# A helical minibinder against a polyketide cyclase

The target is a polyketide cyclase from Nocardia mangyaensis.

Target sequence: MERHSTIEAPIEFTFRFVADYTNVPNWMFGITAFHPCGEQDAGPGATFDTSFSSGVASAQFQLTAAEWRADELIVLESVSGPYVRAAFAFAAHDPDATRLHVTITYPVTGGVAGRLLKRVSDAIANTAIRHVETSLRREVLAAYALRGQ

Starting binder sequence: DEEEFEELSLFGLRAFQAVKYMLADFADSDDDDDDDLEDEFLNATDNFLDFLDDAYEFFEKQGAPDDYLDFVDFLKSRTEDLLARFYRLLRRRR

Computed backbone of the complex, before any changes:
């Protein structure tokens, strides 16, 4: 799944917001915990303990920053637990706006689960990733409006 | 197995959240996109209800804990609530 959007904040601010692990539960729904495993909380190799919950099931996994280029790209990839890869690519649209490209990848193992997951329409998948981008946009703009306070 | 049960349950929650947002998008729409959003919501909801029926059958046949069956029933009920709200919005616009 992938999606493009524009956030009306400078690229340096937008990148720093996404890079701050303490913001993640506020814009990535379903995340109930997102904490560094050690003292490194940013940059390549930073690793995070991550929790999802559905009410009847939860998944615990570790995400590592497989790629991290300031103001350009963050890639988080699972190193334990269910496989997931989330890529956030940033480009300046103009000095006060950031173009964001979000890609979320999860391989589905074969069997019944794989067949059931294919029943979901493209509209559901597109709306799900758009919501992540909409929430991120809202949170970045709110933080940007309050900068310096 | 338990990993498959967890995957389907988490996916079900995410898909339900997306359907809920599609209804919110429809509710906020007051322009020429109404017909497209209407069709998109109905198609997605039909597909999701089909998914929920198949997930229930899978959990049942695999002997999954009753909590998984109860969760699917919960999502189905909430989705039917969204459909009821959708049709109320349609009546007000007609």
């Amino acid at each position: 799944m992938e999606r493009h959007s524009t956030i009306e904040a400078p690229i340096e601010f937008t990148f720093r917001f996404v890079a701050d692990y303490t913001n993640v539960p506020n814009w990535m729904f379903g995340i109930t915990a997102f904490h560094p495993c050690g003292e490194q909380d940013a940059g390549p190799g930073a690793t995070f303990d991550t929790s999802f919950s559905s009410g009847v099931a939860s998944a615990q996994f570790q995400l590592t920053a497989a790629e991290w280029r300031a103001d350009e790209l963050i890639v988080l990839e699972s190193v334990s637990g269910p496989y997931v890869r989330a890529a956030f690519a940033f480009a300046a649209h103009d000095p006060d706006a950031t173009r964001l490209h979000v890609t979320i990848t999860y391989p589905v193992t074969g069997g019944v689960a794989g067949r059931l997951l294919k029943r979901v329409s493209d509209a559901i998948a597109n709306t799900a990733i758009r919501h992540v981008e909409t929430s991120l946009r809202r949170e970045v703009l709110a933080a940007y409006a309050l900068r310096g306070q | 197995d338990e990993e498959e049960f967890e995957e389907l349950s988490l996916f079900g929650l995410r898909a339900f959240q997306a359907v809920k947002y599609m209804l919110a998008d429809f509710a906020d729409s007051d322009d020429d996109d109404d017909d497209d959003l209407e069709d998109e919501f109905l198609n997605a909801t039909d597909n999701f209800l089909d998914f929920l029926d198949d997930a229930y059958e899978f959990f049942e046949k695999q002997g999954a804990p009753d909590d998984y069956l109860d969760f699917v029933d919960f999502l189905k009920s909430r989705t039917e609530d969204l459909l009821a709200r959708f049709y109320r919005l349609l009546r007000r616009r007609r």

Every structure and every effect on binding described here is a computer prediction, not a measurement.

## The first helix and the target's strands

The first mutant combines Glu7Thr and Leu13Val in the binder's first helix with Asp54Lys in its second. The short version: likely worse binding. Neither it nor the starting design settles convincingly on the target, so contacts cannot explain the difference. The starting design stays.

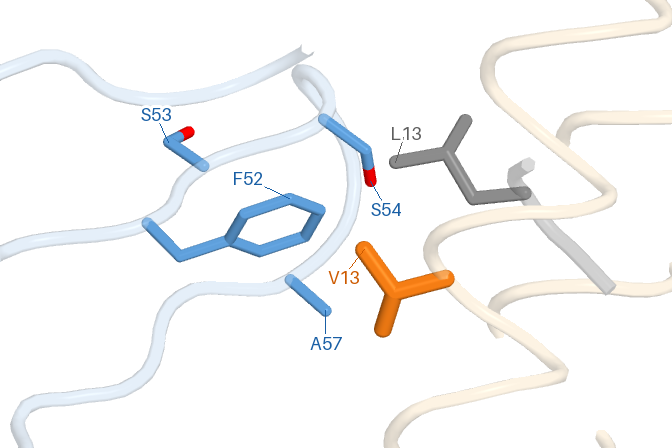
Leu13Val near the target's Phe52, Ser53, Ser54 and Ala57, with the old side chain gray, the new one orange and target residues blue. In every panel, a dashed line is a polar contact in that particular model; the text goes by what most predictions agree on, which may be fewer bonds.

Leu10Phe, Phe16Leu and Met22Leu, all in the first helix, together appear beneficial to predicted binding. A defined complex emerges: Phe10 rests against the target's Phe52, Phe61 and Pro82, Leu16 meets its Ser54, and Leu22 grazes its Thr127 and Arg130. An aromatic ring plausibly suits that cluster of rings, though the credit belongs to the set. All three changes are carried forward.

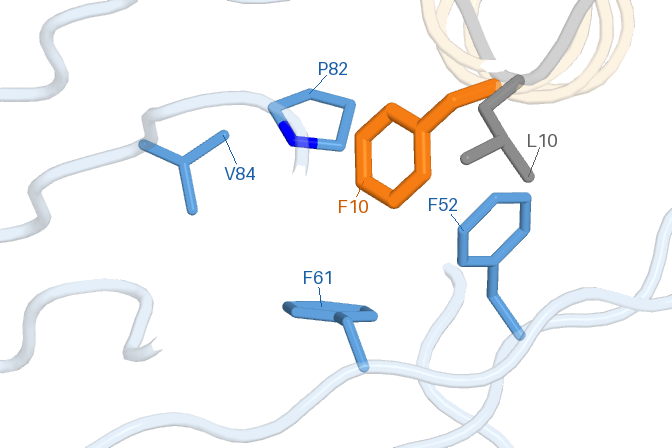
Leu10Phe beside the target's Phe52, Phe61, Pro82 and Val84, with the old binder laid onto the new pose.

The next mutant carries Gln17Trp, Phe51Asp and Asp54Asn. On this prediction, they would make binding much weaker, and the complex becomes uncertain. In the best design so far, Gln17 lies against the target's Phe29 and Phe52 and hydrogen-bonds to the backbone of its Gly30 and Ser53. In the second helix, Phe51 covers the target's Leu116, Leu117 and Val120, while Asp54 forms a salt bridge with its Arg119. Bulk in a polar site, charge on a greasy patch and a neutralized acid could each do harm.

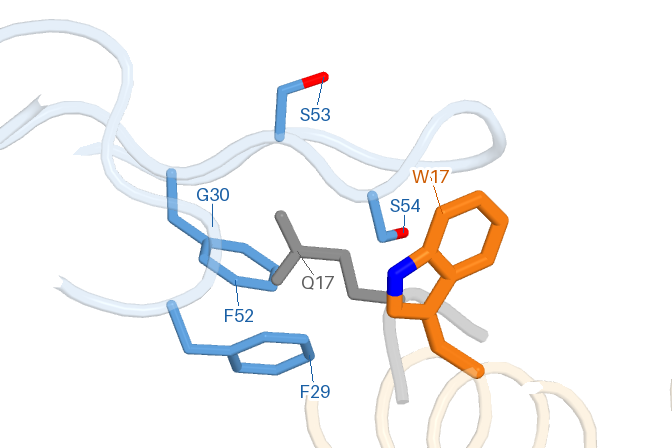
Gln17Trp among the target's Phe29, Gly30, Phe52, Ser53 and Ser54.

## The paired helices and the target's helical face

Model output for Leu16Met with Phe48Ile: greatly impaired binding, with no reliable placement. Beforehand, Leu16 touches the target's Ser54, and Phe48, in the second helix, only brushes its Val120. Such modest contacts do not explain so large a loss, which might instead reflect altered packing within the binder.

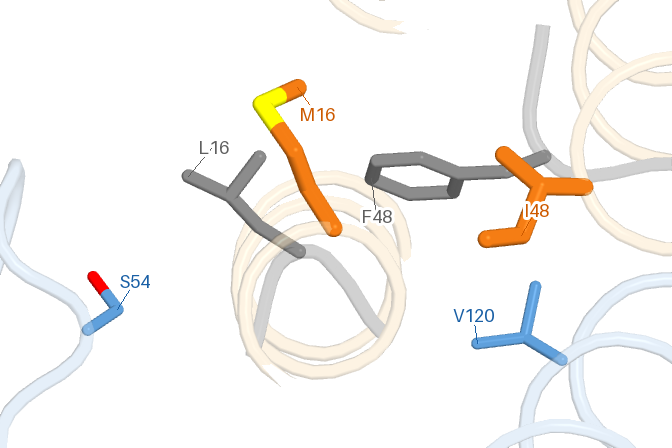
Leu16Met and Phe48Ile with the target's Ser54 and Val120.

With Gln17Arg and Phe51Leu, the binder's predicted grip is far looser than before, and its position is again unclear. Arginine is longer than glutamine and may not fit the site by the target's Phe29 and Phe52. Leucine keeps position 51 hydrophobic but offers less surface to the target's Leu116, Leu117 and Val120. Either could be responsible.

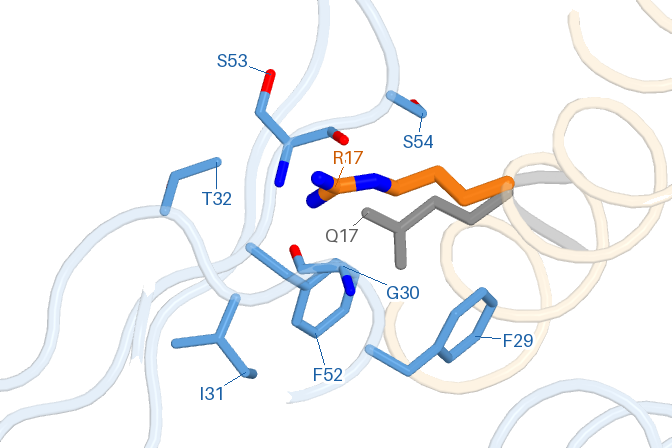
Gln17Arg near the target's Phe29, Gly30, Phe52 and Ser53, with the mutant laid onto the earlier design's pose.

As long as Glu7Asp, Leu8Gly and Phe51Asp are included, the binder is expected to fall far short of the best design so far. All three original residues contact the target's Leu117, and without them no dependable complex forms. Shortening one side chain, deleting another and charging the third probably leaves that leucine poorly covered.

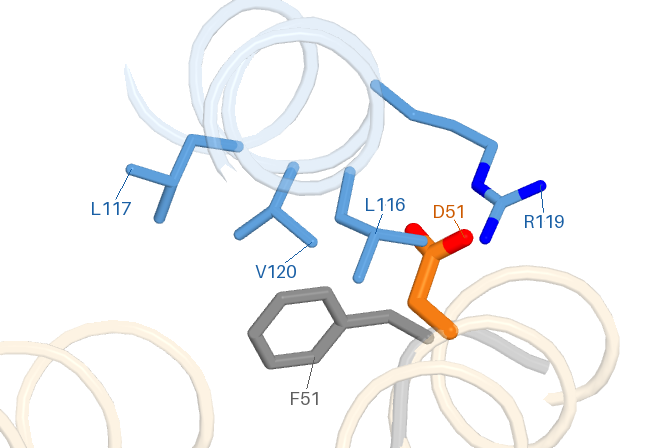
Phe51Asp by the target's Leu116, Leu117, Arg119 and Val120, with the mutant laid onto the earlier design's pose.

The short version for Ala44Val and Ala55Val, both in the second helix: likely much better binding. Ala44 has no lasting contact, whereas Val44 just reaches the target's Ala123 and Ile124. Position 55 skims the target's Leu116 as before. Elsewhere, Leu8 and Phe10 gain contact with the target's Ala113 and Ala59 respectively, while Arg14 leaves its Phe29. The valines' own contacts are light, so the extra bulk may work by adjusting how the helices sit. Both are kept.

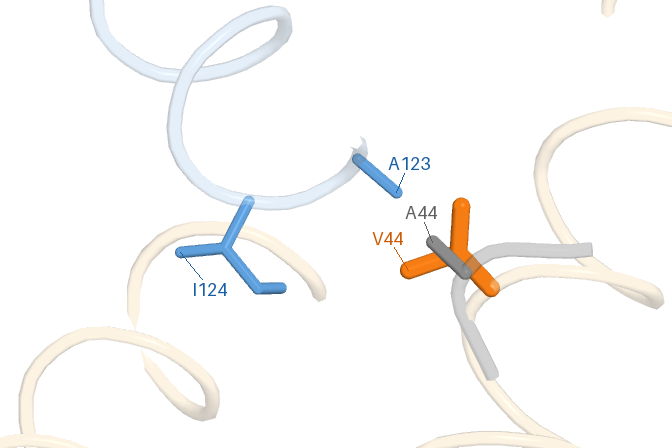
Ala44Val beside the target's Ala123 and Ile124.

Ala18Gly with Asp54Pro appears highly detrimental to predicted binding, leaving the placement unresolved. Glycine removes the methyl group that nestles against the target's Phe29, Ile124 and Thr127, and proline removes the acid that pairs with its Arg119. Both residues also tend to destabilize helices, which may compound the loss.

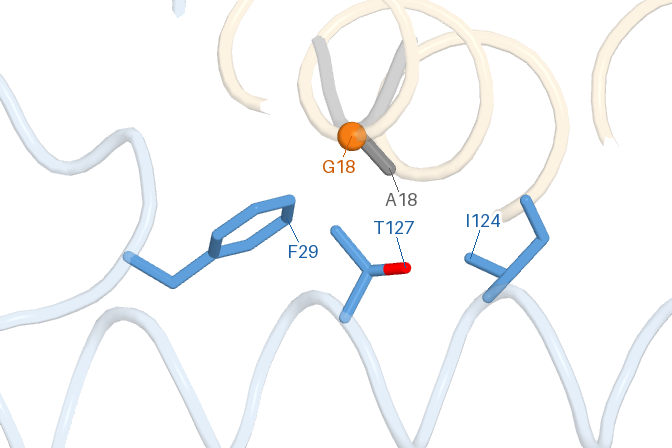
Ala18Gly near the target's Phe29, Ile124 and Thr127, with the mutant laid onto the earlier design's pose.

## The aromatic cluster and its polar rim

On this prediction, Phe10Trp and Asn47Phe would make binding much weaker. Trp10 retains the target's Phe52, Ala59, Phe61 and Pro82 but loses its Val84, and Phe47 only grazes the target's Val120 and Ala123. Meanwhile, the binder's Leu16 and the backbone of its Gln17 part from the target's Ser54. The larger rings may nudge the helices out of place.

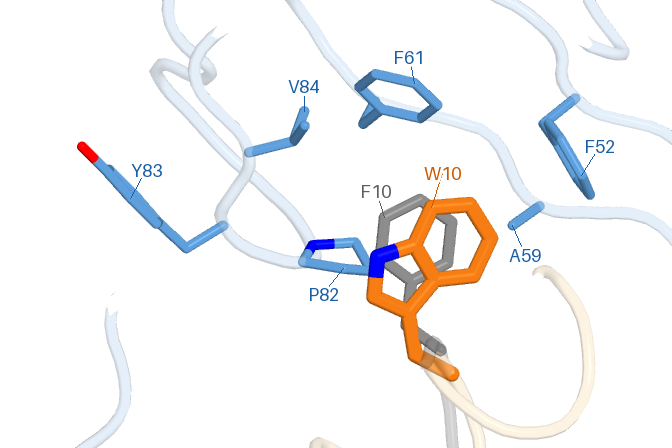
Phe10Trp among the target's Phe52, Ala59, Phe61, Pro82 and Val84.

Model output for Glu7Arg, Phe11Tyr and Phe74His: impaired binding. Arg7 lies on the target's Leu117, giving up glutamate's hydrogen bond to the backbone of its Tyr83. Tyr11 loses the target's Val120 and Ser121, and His74, in the third helix, keeps the target's Val56 but not its Ala57. Gln17 also loses its bonds to the target's Ser54. More polar rings may suit these largely hydrophobic spots less well.

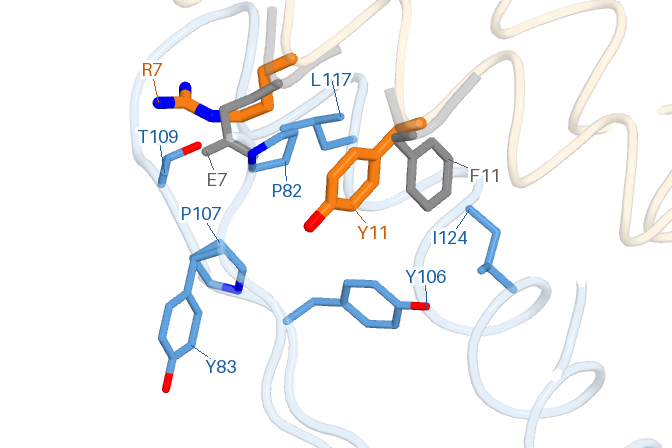
Phe11Tyr and Glu7Arg near the target's Pro82, Tyr83, Tyr106, Leu117 and Ile124.

The mutant with Lys20Glu and Gln62Glu has a tighter predicted grip than before. Lys20, in the first helix, only brushes the target's Ser54 and Gly55, whereas Glu20 hydrogen-bonds to that serine. A carboxylate is a good partner for a hydroxyl, so this may be the source of the gain. Position 62 has no persistent contact in either form, though an indirect effect is possible. Both changes join the best design so far.

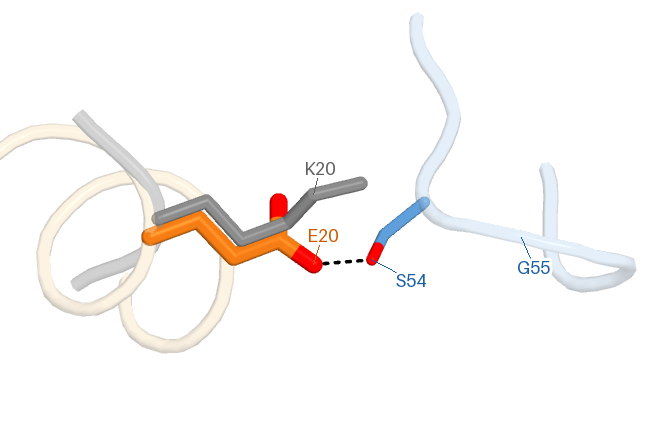
Lys20Glu beside the target's Ser54 and Gly55.

As long as Arg14His and Glu40Asp are present, the binder is predicted to trail the best design so far by a wide margin. His14 trades arginine's hydrogen bond to the backbone of the target's Phe29 for one to its Tyr106. In the second helix, Asp40 loses the salt bridge that Glu40 makes with the target's Arg130, presumably because it is too short to reach.

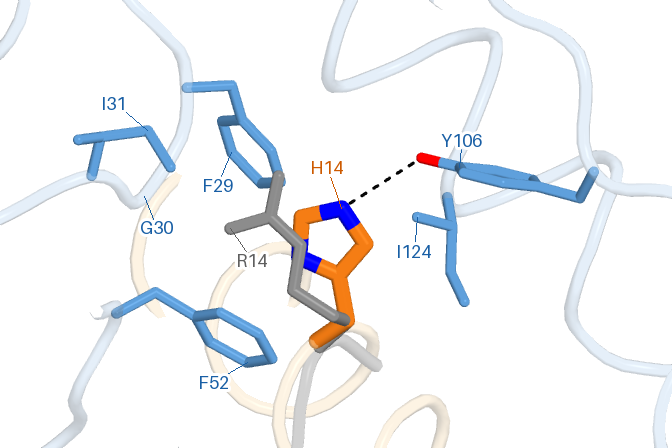
Arg14His among the target's Phe29, Phe52, Tyr106 and Ile124.

The short version for Phe10Lys, Leu13Met and Glu40Asp: likely much worse binding, with no trustworthy pose. Lysine puts a charge where a ring meets the target's Phe52, Phe61 and Pro82. Flexible methionine replaces a leucine seated on the target's Phe52, Ala57 and Ser58, and the acid facing its Arg130 is again shortened. Burying the lysine seems especially costly, but it is not tested alone.

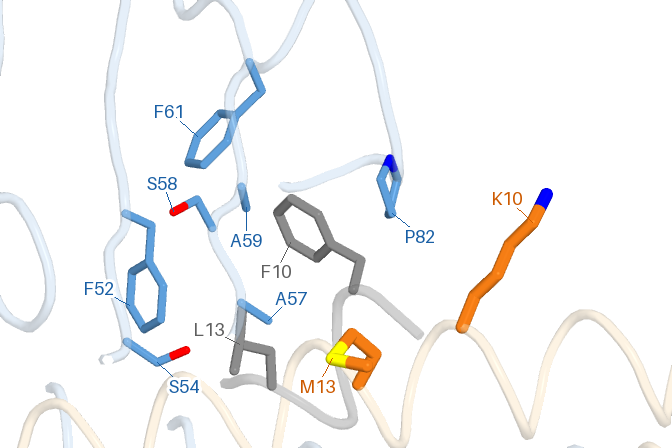
Leu13Met and Phe10Lys by the target's Phe52, Ala57, Ser58, Phe61 and Pro82.

## The first helix between Leu117 and Phe29 of the target

Leu8Phe with Phe11Met appears strongly detrimental to modelled binding. Leu8 fits against the target's Ala113, Leu116 and Leu117, but Phe8 manages only a glancing contact with Leu117. Met11 exchanges the target's Pro82 and Val84 for its Pro107 and Ser121. The ring at position 8 may be the wrong shape for the space that leucine fills.

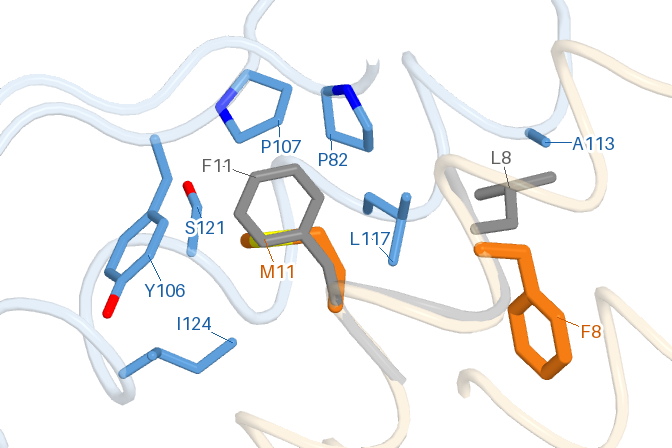
Phe11Met and Leu8Phe near the target's Pro82, Tyr106, Pro107, Ala113 and Leu117.

On this prediction, Arg14Met and Ala15Gly would make binding stronger. Met14 stays against the target's Phe29 and Phe52 but gives up its Ile124 and the backbone hydrogen bond. Gly15 leaves the target's Val120 and hardly reaches its Ile124. Nearby, Gln17 regains a hydrogen bond to the target's Ser54, and Phe10 returns to its Ala59. Removing a charge from aromatic surroundings may outweigh the lost contacts. Both changes are retained.

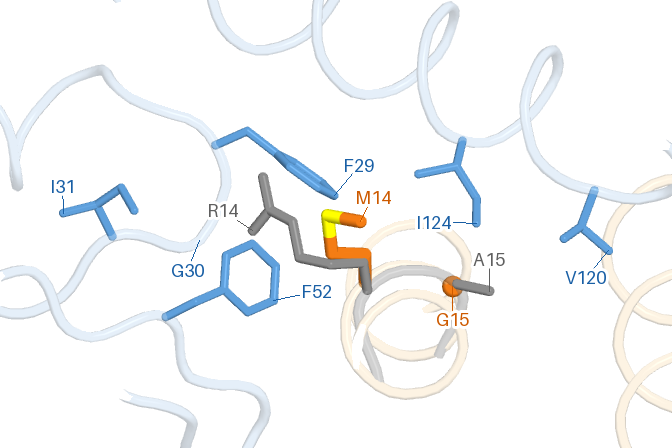
Arg14Met and Ala15Gly by the target's Phe29, Phe52, Val120 and Ile124.

Model output for Glu6His with Leu16Phe: impaired binding. Position 6 skims the target's Pro82 either way. Phe16, restoring the starting residue, adds the target's Val56 to the contact with its Ser54. However, Gln17 loses its hydrogen bond to that serine, and Met14 and Ala18 leave the target's Phe29. The ring may gain surface at its neighbors' expense.

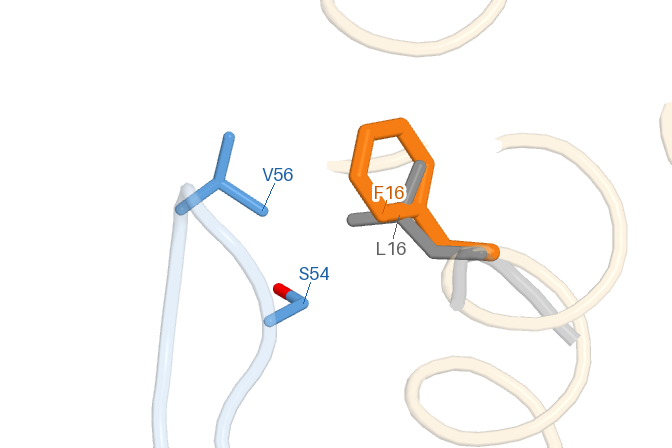
Leu16Phe beside the target's Ser54 and Val56.

With Glu6His and Met14Glu, the predicted grip is far looser than before. His6 again only grazes the target's Pro82. Glu14 keeps the target's Phe52, leaves its Phe29 and hydrogen-bonds to its Tyr106, while Gln17 loses its bond to the target's Ser54. Since the previous mutant shares His6 and suffers less, the acid is the likelier culprit, perhaps because its new bond cannot repay the cost of burying a charge.

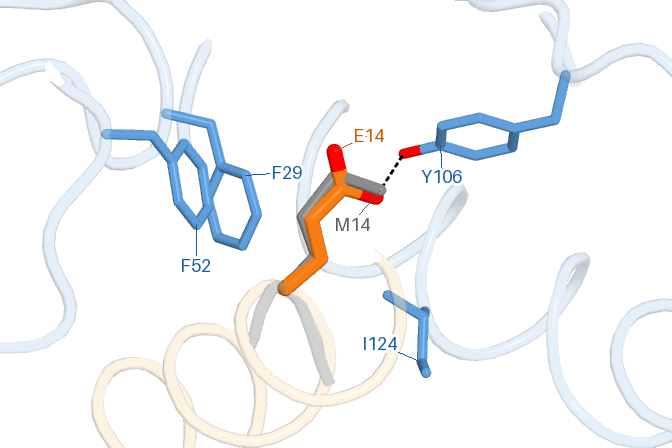
Met14Glu among the target's Phe29, Phe52, Tyr106 and Ile124.

As long as Glu7Thr, Phe11Thr and Tyr21Val are included, the binder is predicted to outbind the best design so far. Thr7 keeps the target's Leu117 and trades its Pro82 and a bond to its Thr109 for contact with its Pro107. Thr11 holds only the target's Leu117. Val21 forfeits tyrosine's hydrogen bonds to the target's Gly30 and His131, yet still touches its Phe29 and His131 and adds its Thr127. Elsewhere, the backbone of Gln17 bonds to the target's Ser54, Asn47 bonds to the backbone of its Arg119, and Phe58 reaches its Ala113. Smaller side chains may let the helices seat better. All three changes are kept.

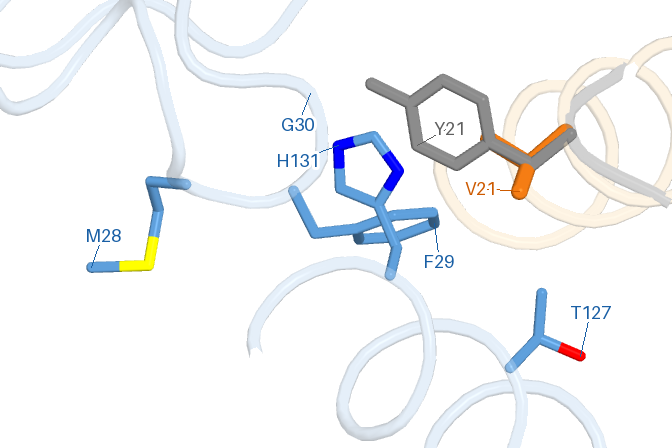
Tyr21Val near the target's Phe29, Gly30, Thr127 and His131.

## What the target wants from a binder

That last mutant is the best design overall, with a confidently modelled interface and far better predicted binding than the start.

Final binder sequence: DEEEFETLSFTGLMGLQAVEVLLADFADSDDDDDDDLEDEFLNVTDNFLDFLDDVYEFFEKEGAPDDYLDFVDFLKSRTEDLLARFYRLLRRRR

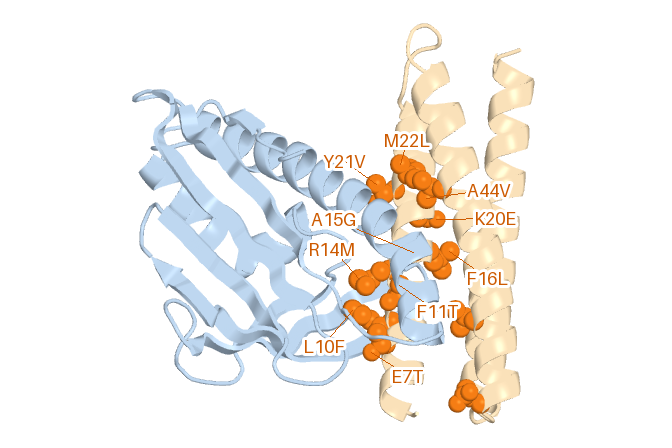
The whole final complex, with the target pale blue, the binder pale orange and side chains that differ from the start as orange spheres.

Because changes always come in groups, preferences at single positions are inferences. Along the binder's first helix, the predictions favor hydrophobic residues around the target's Phe52: phenylalanine at 10, leucine at 13 and methionine at 14. They favor leucine at 8 against the target's Ala113 and Leu117, with compact residues at 7, 11, 15, 18 and 21. Near the target's Ser54, they favor leucine at 16 and the hydrogen-bonding Gln17 and Glu20.

In the second helix, the predictions favor valines at 44 and 55, Phe51 and Phe58 over the target's Leu116 patch, and Glu40 and Asp54 paired with its Arg130 and Arg119 respectively. The third helix contributes Phe74 against the target's Val56 and Ala57.

They disfavor charges at binder positions 10, 14 and 51, bulkier residues at 8, 10, 16 and 17, a shorter acid at 40 and proline at 54. Extra surface or a new hydrogen bond is no guarantee of better predicted binding when neighboring contacts are lost.